Student: The target is a DUF4288 domain-containing protein from Flavobacteriales.

Target sequence: MATAFLHVDYVEKEKIGSLKFPKGDVLIAEESKKKRVSLIDQAIDAGNFAQFKVMILFQDDTSVKEVETTIWDRKKGKVYLKDGVFIPLERIHKIKFN

Starting minibinder: SEEQEEMIEEFAEYLVERLISQAENNFEHLMDHFEEKEENGEEVSEEELAKGKRIYIMMFLPNIELAMEEYEEVVAMVAAQ

Predicted structure:
């Protein structure tokens, strides 16, 4: 059992705007938070260069969810997907480069 | 135990297969990107190629690191049984 999350709901990016996000960072260690930012910024570079998609593992008020999409920008604590849809940075657990 | 060793080995094989799949998918995506640029009449310069290669490598390294972390987690969990 290599995953910390046994129940992960796949979600279409079009439905992310309807999700509710509680306050608080899902990560604890400051080093993990810095690595998350670095990976998100790498994903932004790849997304803007050639529209590479990534798998984002994140947590809203109900469950841990995953979405496969392009990350376009990061500002003011929000990670922007297409069309103004965003996930708060502090709700993101992991990113995988597909 | 023999069962524990088989679980770890099977998981390691899964991780390798995942890494290969990720590498193949990202390479194909990169090649499709350059093909699309050429179809649209855009030039693919040596600088553009180098940037694409760098981005490809930079995506691959985090995937390896994640796989290593997952492997170590499974080994530790099995050892705790």
């Amino acid at each position: 059992m290599a995953t910390a999350f046994l129940h992960v709901d796949y979600v279409e990016k079009e439905k992310i705007g309807s999700l509710k996000f509680p306050k608080g960072d899902v990560l604890i260690a400051e080093e993990s938070k810095k690595k998350r930012v670095s990976l998100i910024d790498q994903a932004i570079d790849a997304g803007n260069f050639a529209q590479f998609k990534v798998m984002i593992l994140f947590q809203d008020d109900t469950s841990v969810k995953e979405v496969e999409t392009t990350i376009w920008d990061r500002k003011k604590g929000k990670v922007y997907l297409k069309d103004g849809v965003f996930i708060p940075l502090e709700r993101i657990h992991k990113i995988k480069f597909n | 135990s023999e069962e524990q060793e088989e679980m770890i080995e099977e998981f390691a094989e899964y991780l390798v297969e995942r890494l290969i799949s990720q590498a193949e998918n990202n390479f194909e995506h990169l090649m499709d990107h350059f093909e699309e640029k050429e179809e649209n009449g855009e030039e693919v310069s040596e600088e553009e190629l180098a940037k694409g290669k760098r981005i490809y490598i930079m995506m691959f390294l985090p995937n390896i690191e994640l796989a290593m972390e997952e492997y170590e987690e499974v080994v530790a969990m099995v050892a705790a049984q």

Tutor: All the structures and binding outcomes here are computed predictions, not measurements.

Student: The first step makes three binder substitutions, Gln22→Met/His33→Val/Ile55→Lys. Gln22 lies against the target's Asn98, His33 against its Phe49 and Ala50, and Ile55 against its Ala46 and Phe49. Is the prediction gain, loss or neutral?

Tutor: A large loss, so the starting design stays. The binder can no longer be placed reliably. Lysine may bring an unwelcome charge into a hydrophobic contact, but any of the three could be responsible.

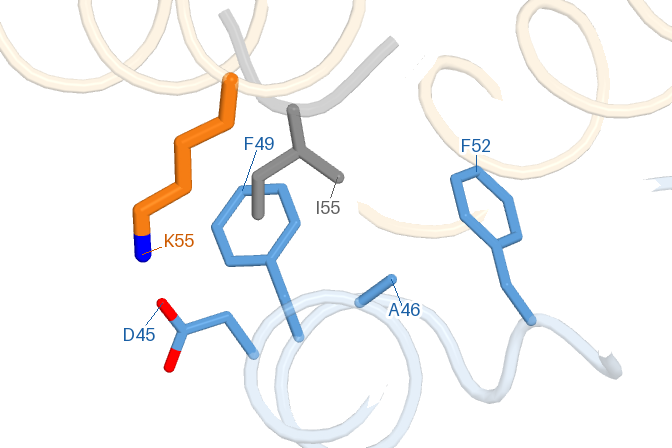
Ile55→Lys near the target's Asp45, Ala46, Phe49 and Phe52, with the old side chain gray, the new one orange and target residues blue. These views use one predicted model apiece and draw its polar contacts as dashes; the discussion ignores those that don't recur across predictions.

Student: Phe34, in the binder's first helix, rests on the target's Phe49. How does Phe34→Tyr change predicted affinity?

Tutor: It probably leaves it unchanged, and is not adopted. Tyrosine only grazes Phe49, so close packing here may be dispensable.

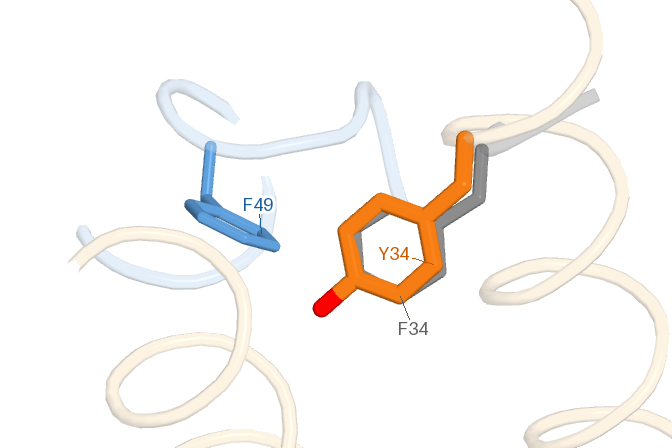
Phe34→Tyr beside the target's Phe49.

Student: Leu61, in the binder's second helix, has no lasting contact with the target. Is Leu61→Glu tolerated?

Tutor: Yes, and predicted affinity even improves, making this the best design so far. Glutamate stays clear of the target too, so the effect looks indirect. The binder's Asn26 gains a hydrogen bond to the target's Asn98 backbone, and its Leu30 and Ile55 reach the target's Phe49 and Phe52 respectively, though its Asn63 loses a hydrogen bond. Perhaps the helices settle differently.

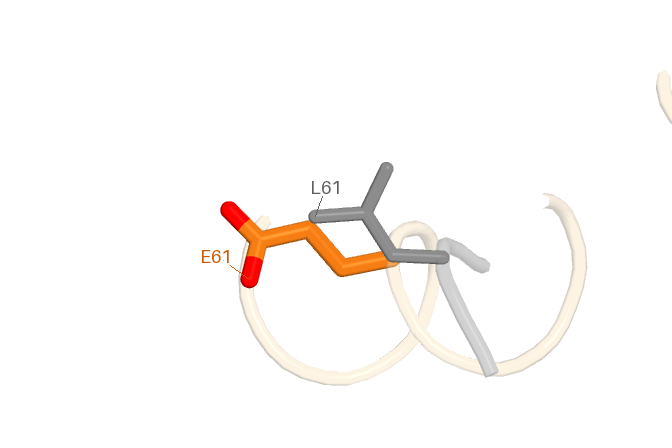
Leu61→Glu, with no target residue close enough to be drawn.

Student: The binder's Glu48 just brushes the target's Phe49. If I drop Glu48→Asp, would I miss a better binder?

Tutor: No, it is predicted to bind about the same. Aspartate keeps both the charge and the glancing contact, so we leave it behind.

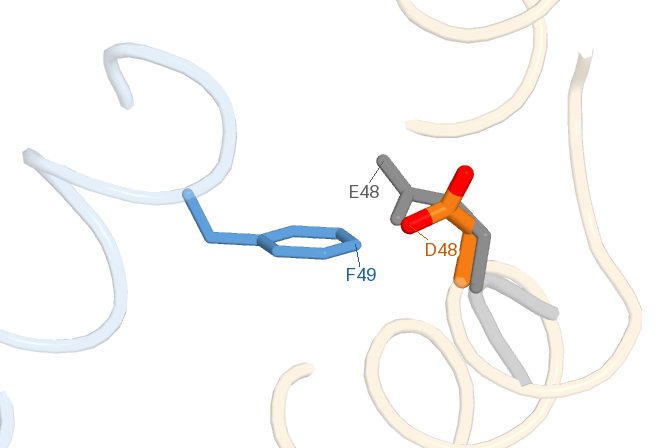
Glu48→Asp beside the target's Phe49.

Student: Next is Leu49→Lys/Met58→His/Pro62→Ala. The binder's Leu49 makes no regular contact, Met58 meets the target's Gln42 and Asp45, and Pro62 its Leu39 and Phe97. Gain, loss or neutral?

Tutor: A predicted gain, and all three join Glu61 in the best design so far. Lys49 stays off the target, His58 skims Gln42, and Ala62 keeps only Phe97. The binder's Lys51 gains a salt bridge to the target's Asp45, and its Asn26 now hydrogen-bonds to the backbone of Phe97 instead of Asn98. Replacing proline may steady the second helix, but no single substitution can take the credit.

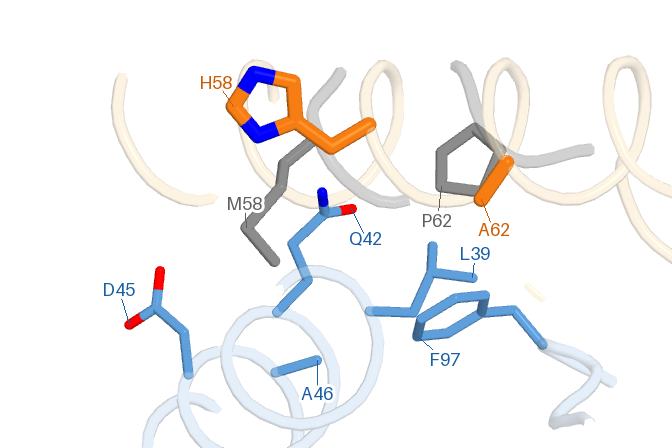
Pro62→Ala and Met58→His near the target's Leu39, Gln42, Asp45 and Phe97.

Student: The binder's Glu73 lightly touches the target's Met1, Ala2, Thr3 and Lys94. What does Glu73→Leu do to affinity?

Tutor: Probably nothing, so it is not kept. Leucine settles against the target's Ala2 and Ala4, while the binder's Lys51 loses its salt bridge. The two effects may cancel, or both may be minor.

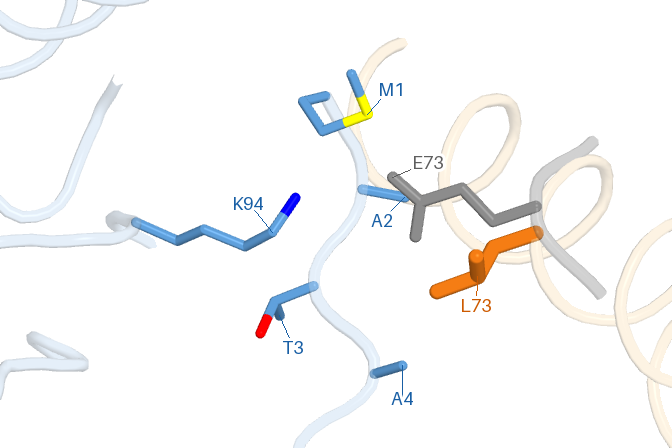
Glu73→Leu near the target's Met1, Ala2, Thr3, Ala4 and Lys94.

Student: The binder's Asn63 lies against the target's Phe97 and hydrogen-bonds to its backbone. Is Asn63→Thr tolerated?

Tutor: Yes, with predicted affinity unchanged, and we retain asparagine. Threonine keeps the packing but not the hydrogen bond. The binder's Gln22 bonds to that backbone instead, and its Asn26 shifts to the target's Asn98, so these polar partners seem able to substitute for one another.

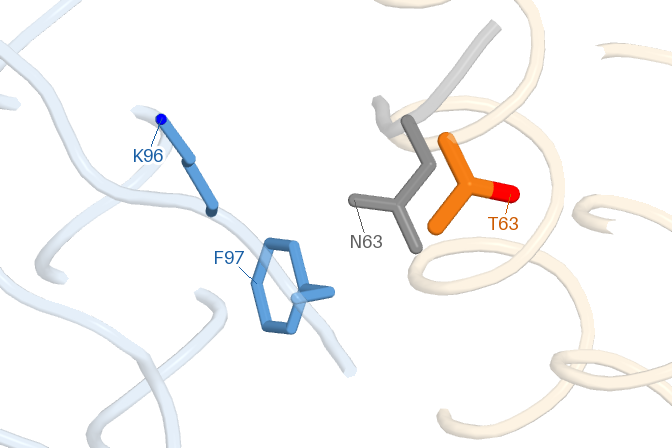
Asn63→Thr beside the target's Lys96 and Phe97.

Student: In Ile55→Val/Met59→Ser/Glu65→Leu, the binder's Ile55 starts against the target's Asp45, Ala46 and Phe49, Met59 against its Phe52 and Phe97, and Glu65 in a salt bridge with its Lys35. Would skipping this mean missing a better binder?

Tutor: No, predicted binding declines steeply, so skip it. Val55 touches Ala46 and Phe52 but loses Phe49, Ser59 keeps only Phe97, and Leu65 leaves Lys35. Smaller side chains probably underfill the hydrophobic center, though the lost charge pair may matter too.

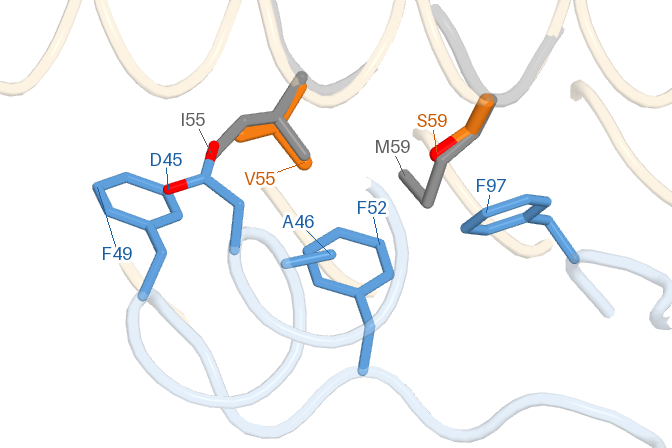
Ile55→Val and Met59→Ser near the target's Ala46, Phe49, Phe52 and Phe97.

Student: The binder's His29 rests on the target's Phe52 and hydrogen-bonds to its Ala50 backbone. How would you label His29→Tyr?

Tutor: A predicted loss, so histidine stays. Tyrosine actually touches more, lying against Ala50, Gln51 and Phe52 and bonding to the backbones of the first two. The binder's Lys51 loses its salt bridge, but that also happens with Glu73→Leu at no apparent cost. The contacts don't explain this result.

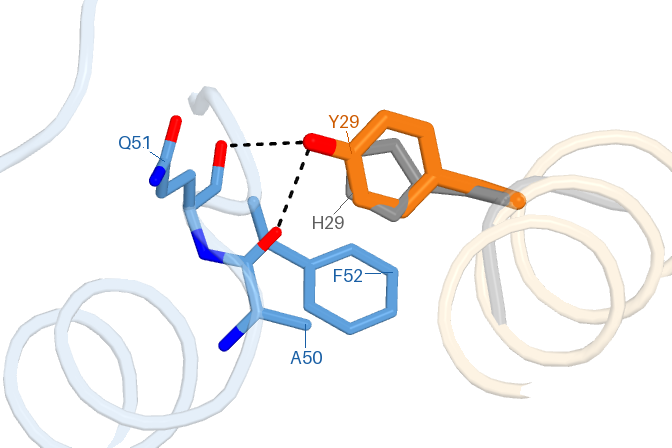
His29→Tyr beside the target's Ala50, Gln51 and Phe52.

Student: How does Asn25→Ser/Gly52→Val/Glu73→Val change affinity? The binder's Asn25 grazes the target's Asn98, Gly52 its Phe49, and Glu73 its first three residues and Lys94.

Tutor: It probably lowers it greatly, and is discarded. No dependable complex emerges. Valine may need room that glycine leaves free near Phe49, and it suits helices poorly, but neither explanation is tested alone.

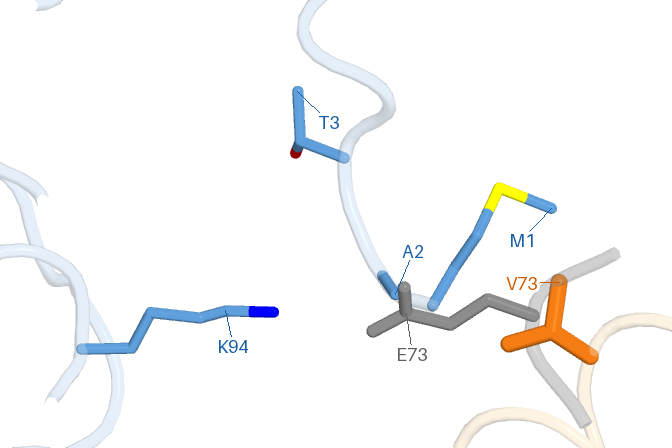
Glu73→Val near the target's Met1, Ala2, Thr3 and Lys94.

Student: The binder's Met77 has no consistent partner on the target. Is Met77→Val tolerated?

Tutor: Yes, with no predicted change in affinity, so it isn't adopted. Valine finds no partner either, suggesting this position lies outside the working interface.

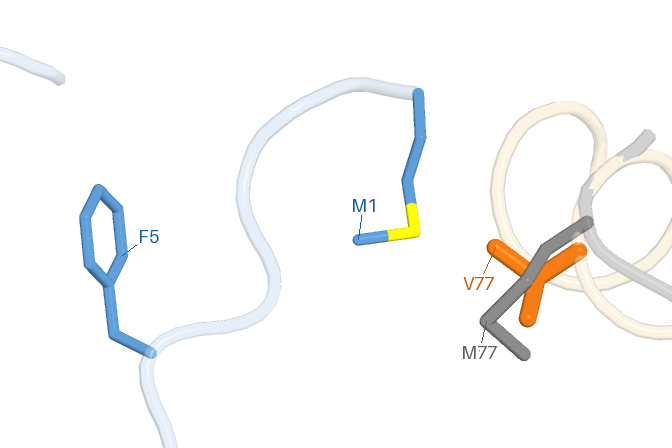
Met77→Val near the target's Met1 and Phe5.

Student: Consider Leu30→Trp/Lys51→Leu/Leu66→Trp. The binder's Leu30 touches the target's Phe52, Lys51 its Asp45 and Phe49, and Leu66 its Lys94 and Lys96. Would I miss a better binder by dropping it?

Tutor: No, drop it; predicted binding is far worse, and the binder's placement becomes uncertain. Two bulky tryptophans may crowd spaces that fit leucine, although the three substitutions can't be separated here.

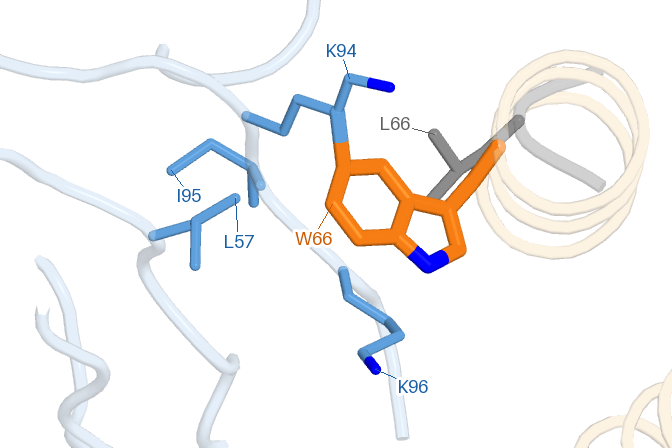
Leu66→Trp near the target's Leu57, Lys94, Ile95 and Lys96.

Student: Now Asn25→Leu, where the binder's asparagine only brushes the target's Asn98. Gain, loss or neutral?

Tutor: Predicted neutral, and not carried forward. Leucine makes fuller contact with Asn98, and the binder's Gln22 and Asn26 hydrogen-bond to that residue, but Asn26 loses the target's Phe52. This looks like an even trade at the rim.

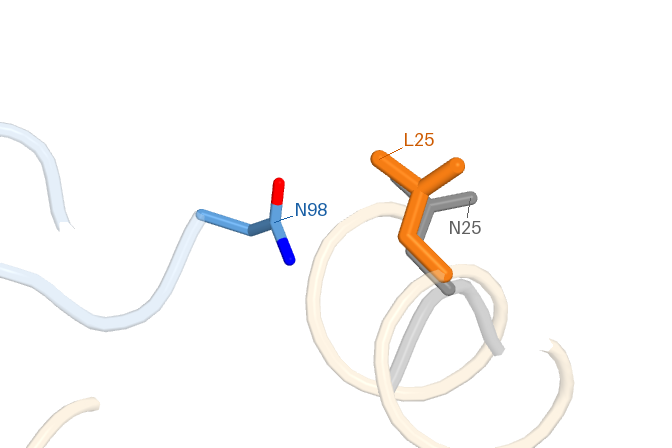
Asn25→Leu beside the target's Asn98.

Student: What does Asn25→His/Asn26→Gln/Lys51→Leu do to affinity? The binder's Asn25 skims the target's Asn98, Asn26 touches its Phe52 and bonds to its Phe97 backbone, and Lys51 meets its Asp45 and Phe49.

Tutor: It probably leaves it unchanged, so the best design so far stands. His25 lies against Phe52 and Asn98, Gln26 adds a backbone bond to Asn98, and Leu51 keeps Phe49 without the salt bridge. Since Leu51 is acceptable here, the tryptophans become likelier causes of the earlier large loss.

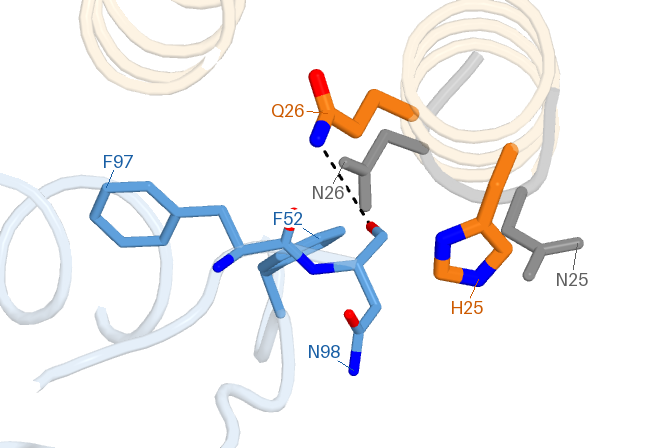
Asn26→Gln and Asn25→His near the target's Phe52, Phe97 and Asn98.

Student: Is Leu30→Val/Glu70→Asp/Met77→Glu tolerated? The binder's Leu30 rests on the target's Phe52, Glu70 grazes its Lys94, and Met77 has no regular contact.

Tutor: No, predicted affinity falls, and we set it aside. Val30 still reaches Phe52, Asp70 loses contact, and Glu77 brushes the target's Thr3. The binder's Asn26 and Lys51 lose their hydrogen bond and salt bridge. Shorter valine may support the interface less well, but its companions could contribute.

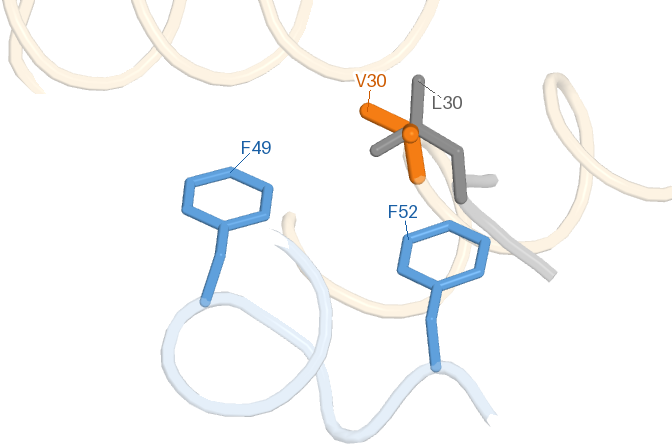
Leu30→Val near the target's Phe49 and Phe52.

Student: The binder's Arg18 sits near the target's similarly charged Lys96, while its Gln4 and Glu35 make no lasting contacts. Would dropping Gln4→Lys/Arg18→Ser/Glu35→Ala cost me a better binder?

Tutor: No, the predicted binding is about the same, so it can go. None of the new residues holds onto the target. The like-charge pairing disappears without evident benefit, perhaps because water already screens it.

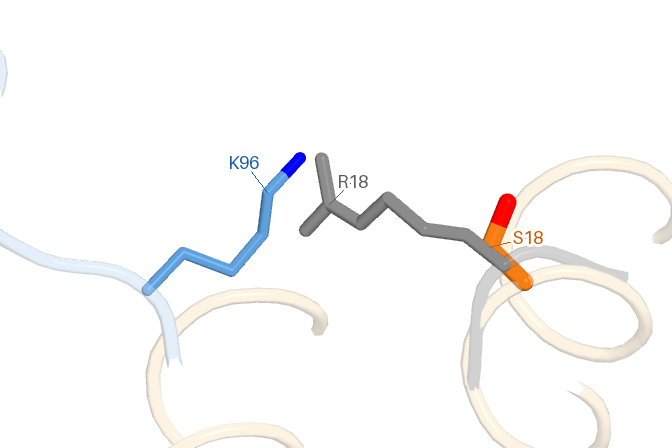
Arg18→Ser near the target's Lys96.

Student: How would you label Leu30→Tyr/Phe34→His/Glu70→Gln? The binder's Leu30 contacts the target's Phe52, Phe34 its Phe49, and Glu70, faintly, its Lys94.

Tutor: A large predicted loss, so it is rejected. Tyr30 moves from Phe52 to Phe49, His34 loses contact, and Gln70 grazes the target's Thr3. The two phenylalanines probably lose hydrophobic cover. Every variant replacing Leu30 has fared worse, though always with other substitutions.

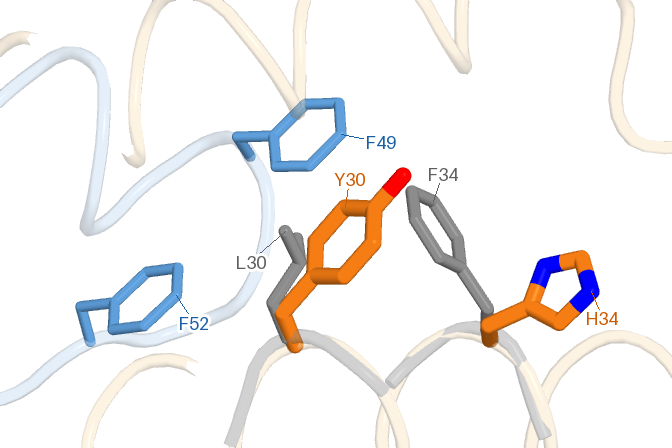
Leu30→Tyr and Phe34→His near the target's Phe49 and Phe52.

Student: How does Glu73→Gly change affinity, given the binder glutamate's light contacts with the target's first three residues and Lys94?

Tutor: It probably leaves it unchanged, and is not kept. Glycine just skims the target's Ala2. With both leucine and glycine tolerated, this side chain seems to contribute little.

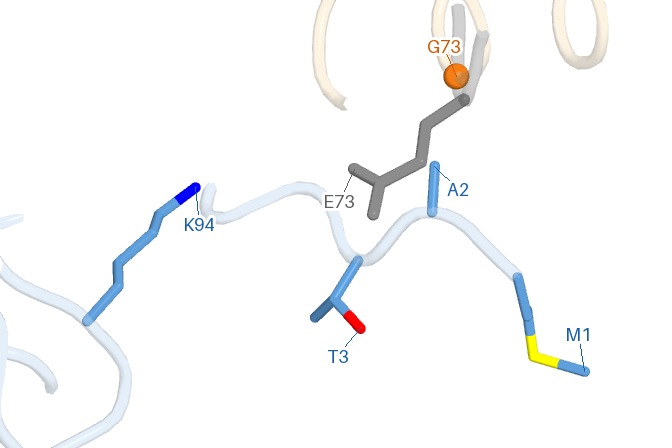
Glu73→Gly near the target's Met1, Ala2, Thr3 and Lys94.

Student: Is Arg18→Asn/Met59→Arg/Glu73→Ala tolerated? The binder's Arg18 is near the target's Lys96, Met59 lies against its Phe52 and Phe97, and Glu73 brushes its N-terminus and Lys94.

Tutor: Yes, with predicted affinity unchanged, so nothing is adopted. Asn18 and Ala73 have no lasting contacts. Arg59 keeps both phenylalanines and hydrogen-bonds to the target's Lys53 backbone, while the binder's Glu70 pairs with Lys96. Arginine's long hydrocarbon stem probably stands in for methionine, as serine could not.

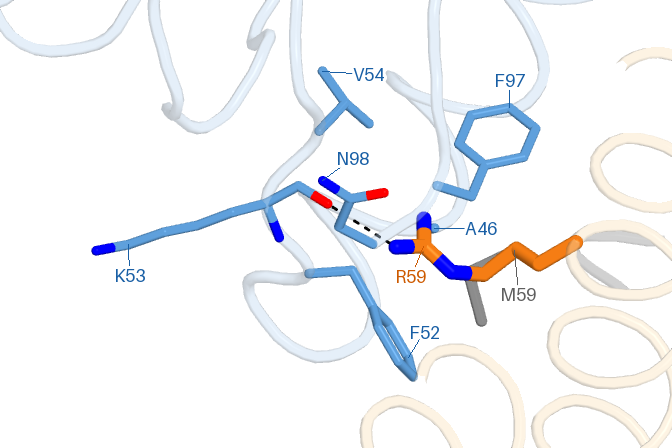
Met59→Arg near the target's Phe52, Lys53 and Phe97.

Student: Which design is best overall?

Tutor: The one carrying Leu49→Lys/Met58→His/Leu61→Glu/Pro62→Ala. It is predicted to bind far better than the start, with a confidently modelled interface.

Final sequence: SEEQEEMIEEFAEYLVERLISQAENNFEHLMDHFEEKEENGEEVSEEEKAKGKRIYIHMFEANIELAMEEYEEVVAMVAAQ

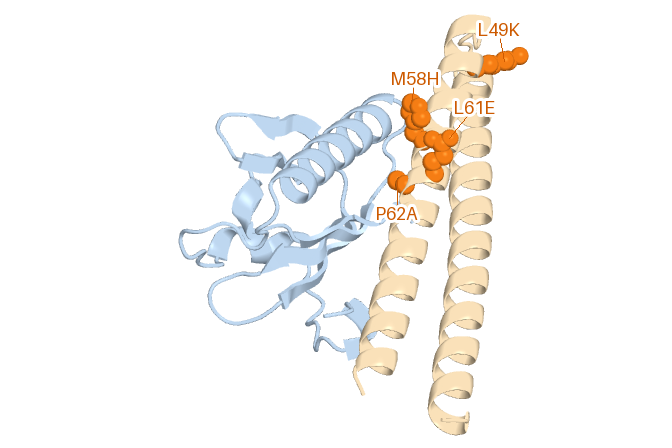
The whole final complex, with the target pale blue, the binder pale orange and side chains that differ from the start as orange spheres.

Student: What does this target want from a binder?

Tutor: The predictions favor hydrophobic cover for the target's Phe49, Phe52 and Phe97. On the binder, that means leucine at 30, an aromatic ring at 34, isoleucine at 55 and a long side chain, methionine or arginine, at 59, with Ala62 against Phe97 and Leu66 along the target's Lys94 and Lys96. Much of this rests on combined substitutions.

Around that center, the binder's His29 and His33 bond to the backbone of the target's Ala50 and Phe49, and an amide at 26 and Asn63 bond to that of Phe97. The binder's Glu65 and Glu69 pair with the target's Lys35. Asn63's hydrogen bond and Lys51's salt bridge appear dispensable, and binder positions 18, 25 and 73 accept varied side chains.

The predictions also favor glutamate over leucine at 61, and Lys49, His58 and Ala62 as a set. They argue against tyrosine at 29 and, less certainly, against tryptophan at 30 or 66, valine at 52, lysine at 55, or shrinking the side chains that cover the phenylalanines.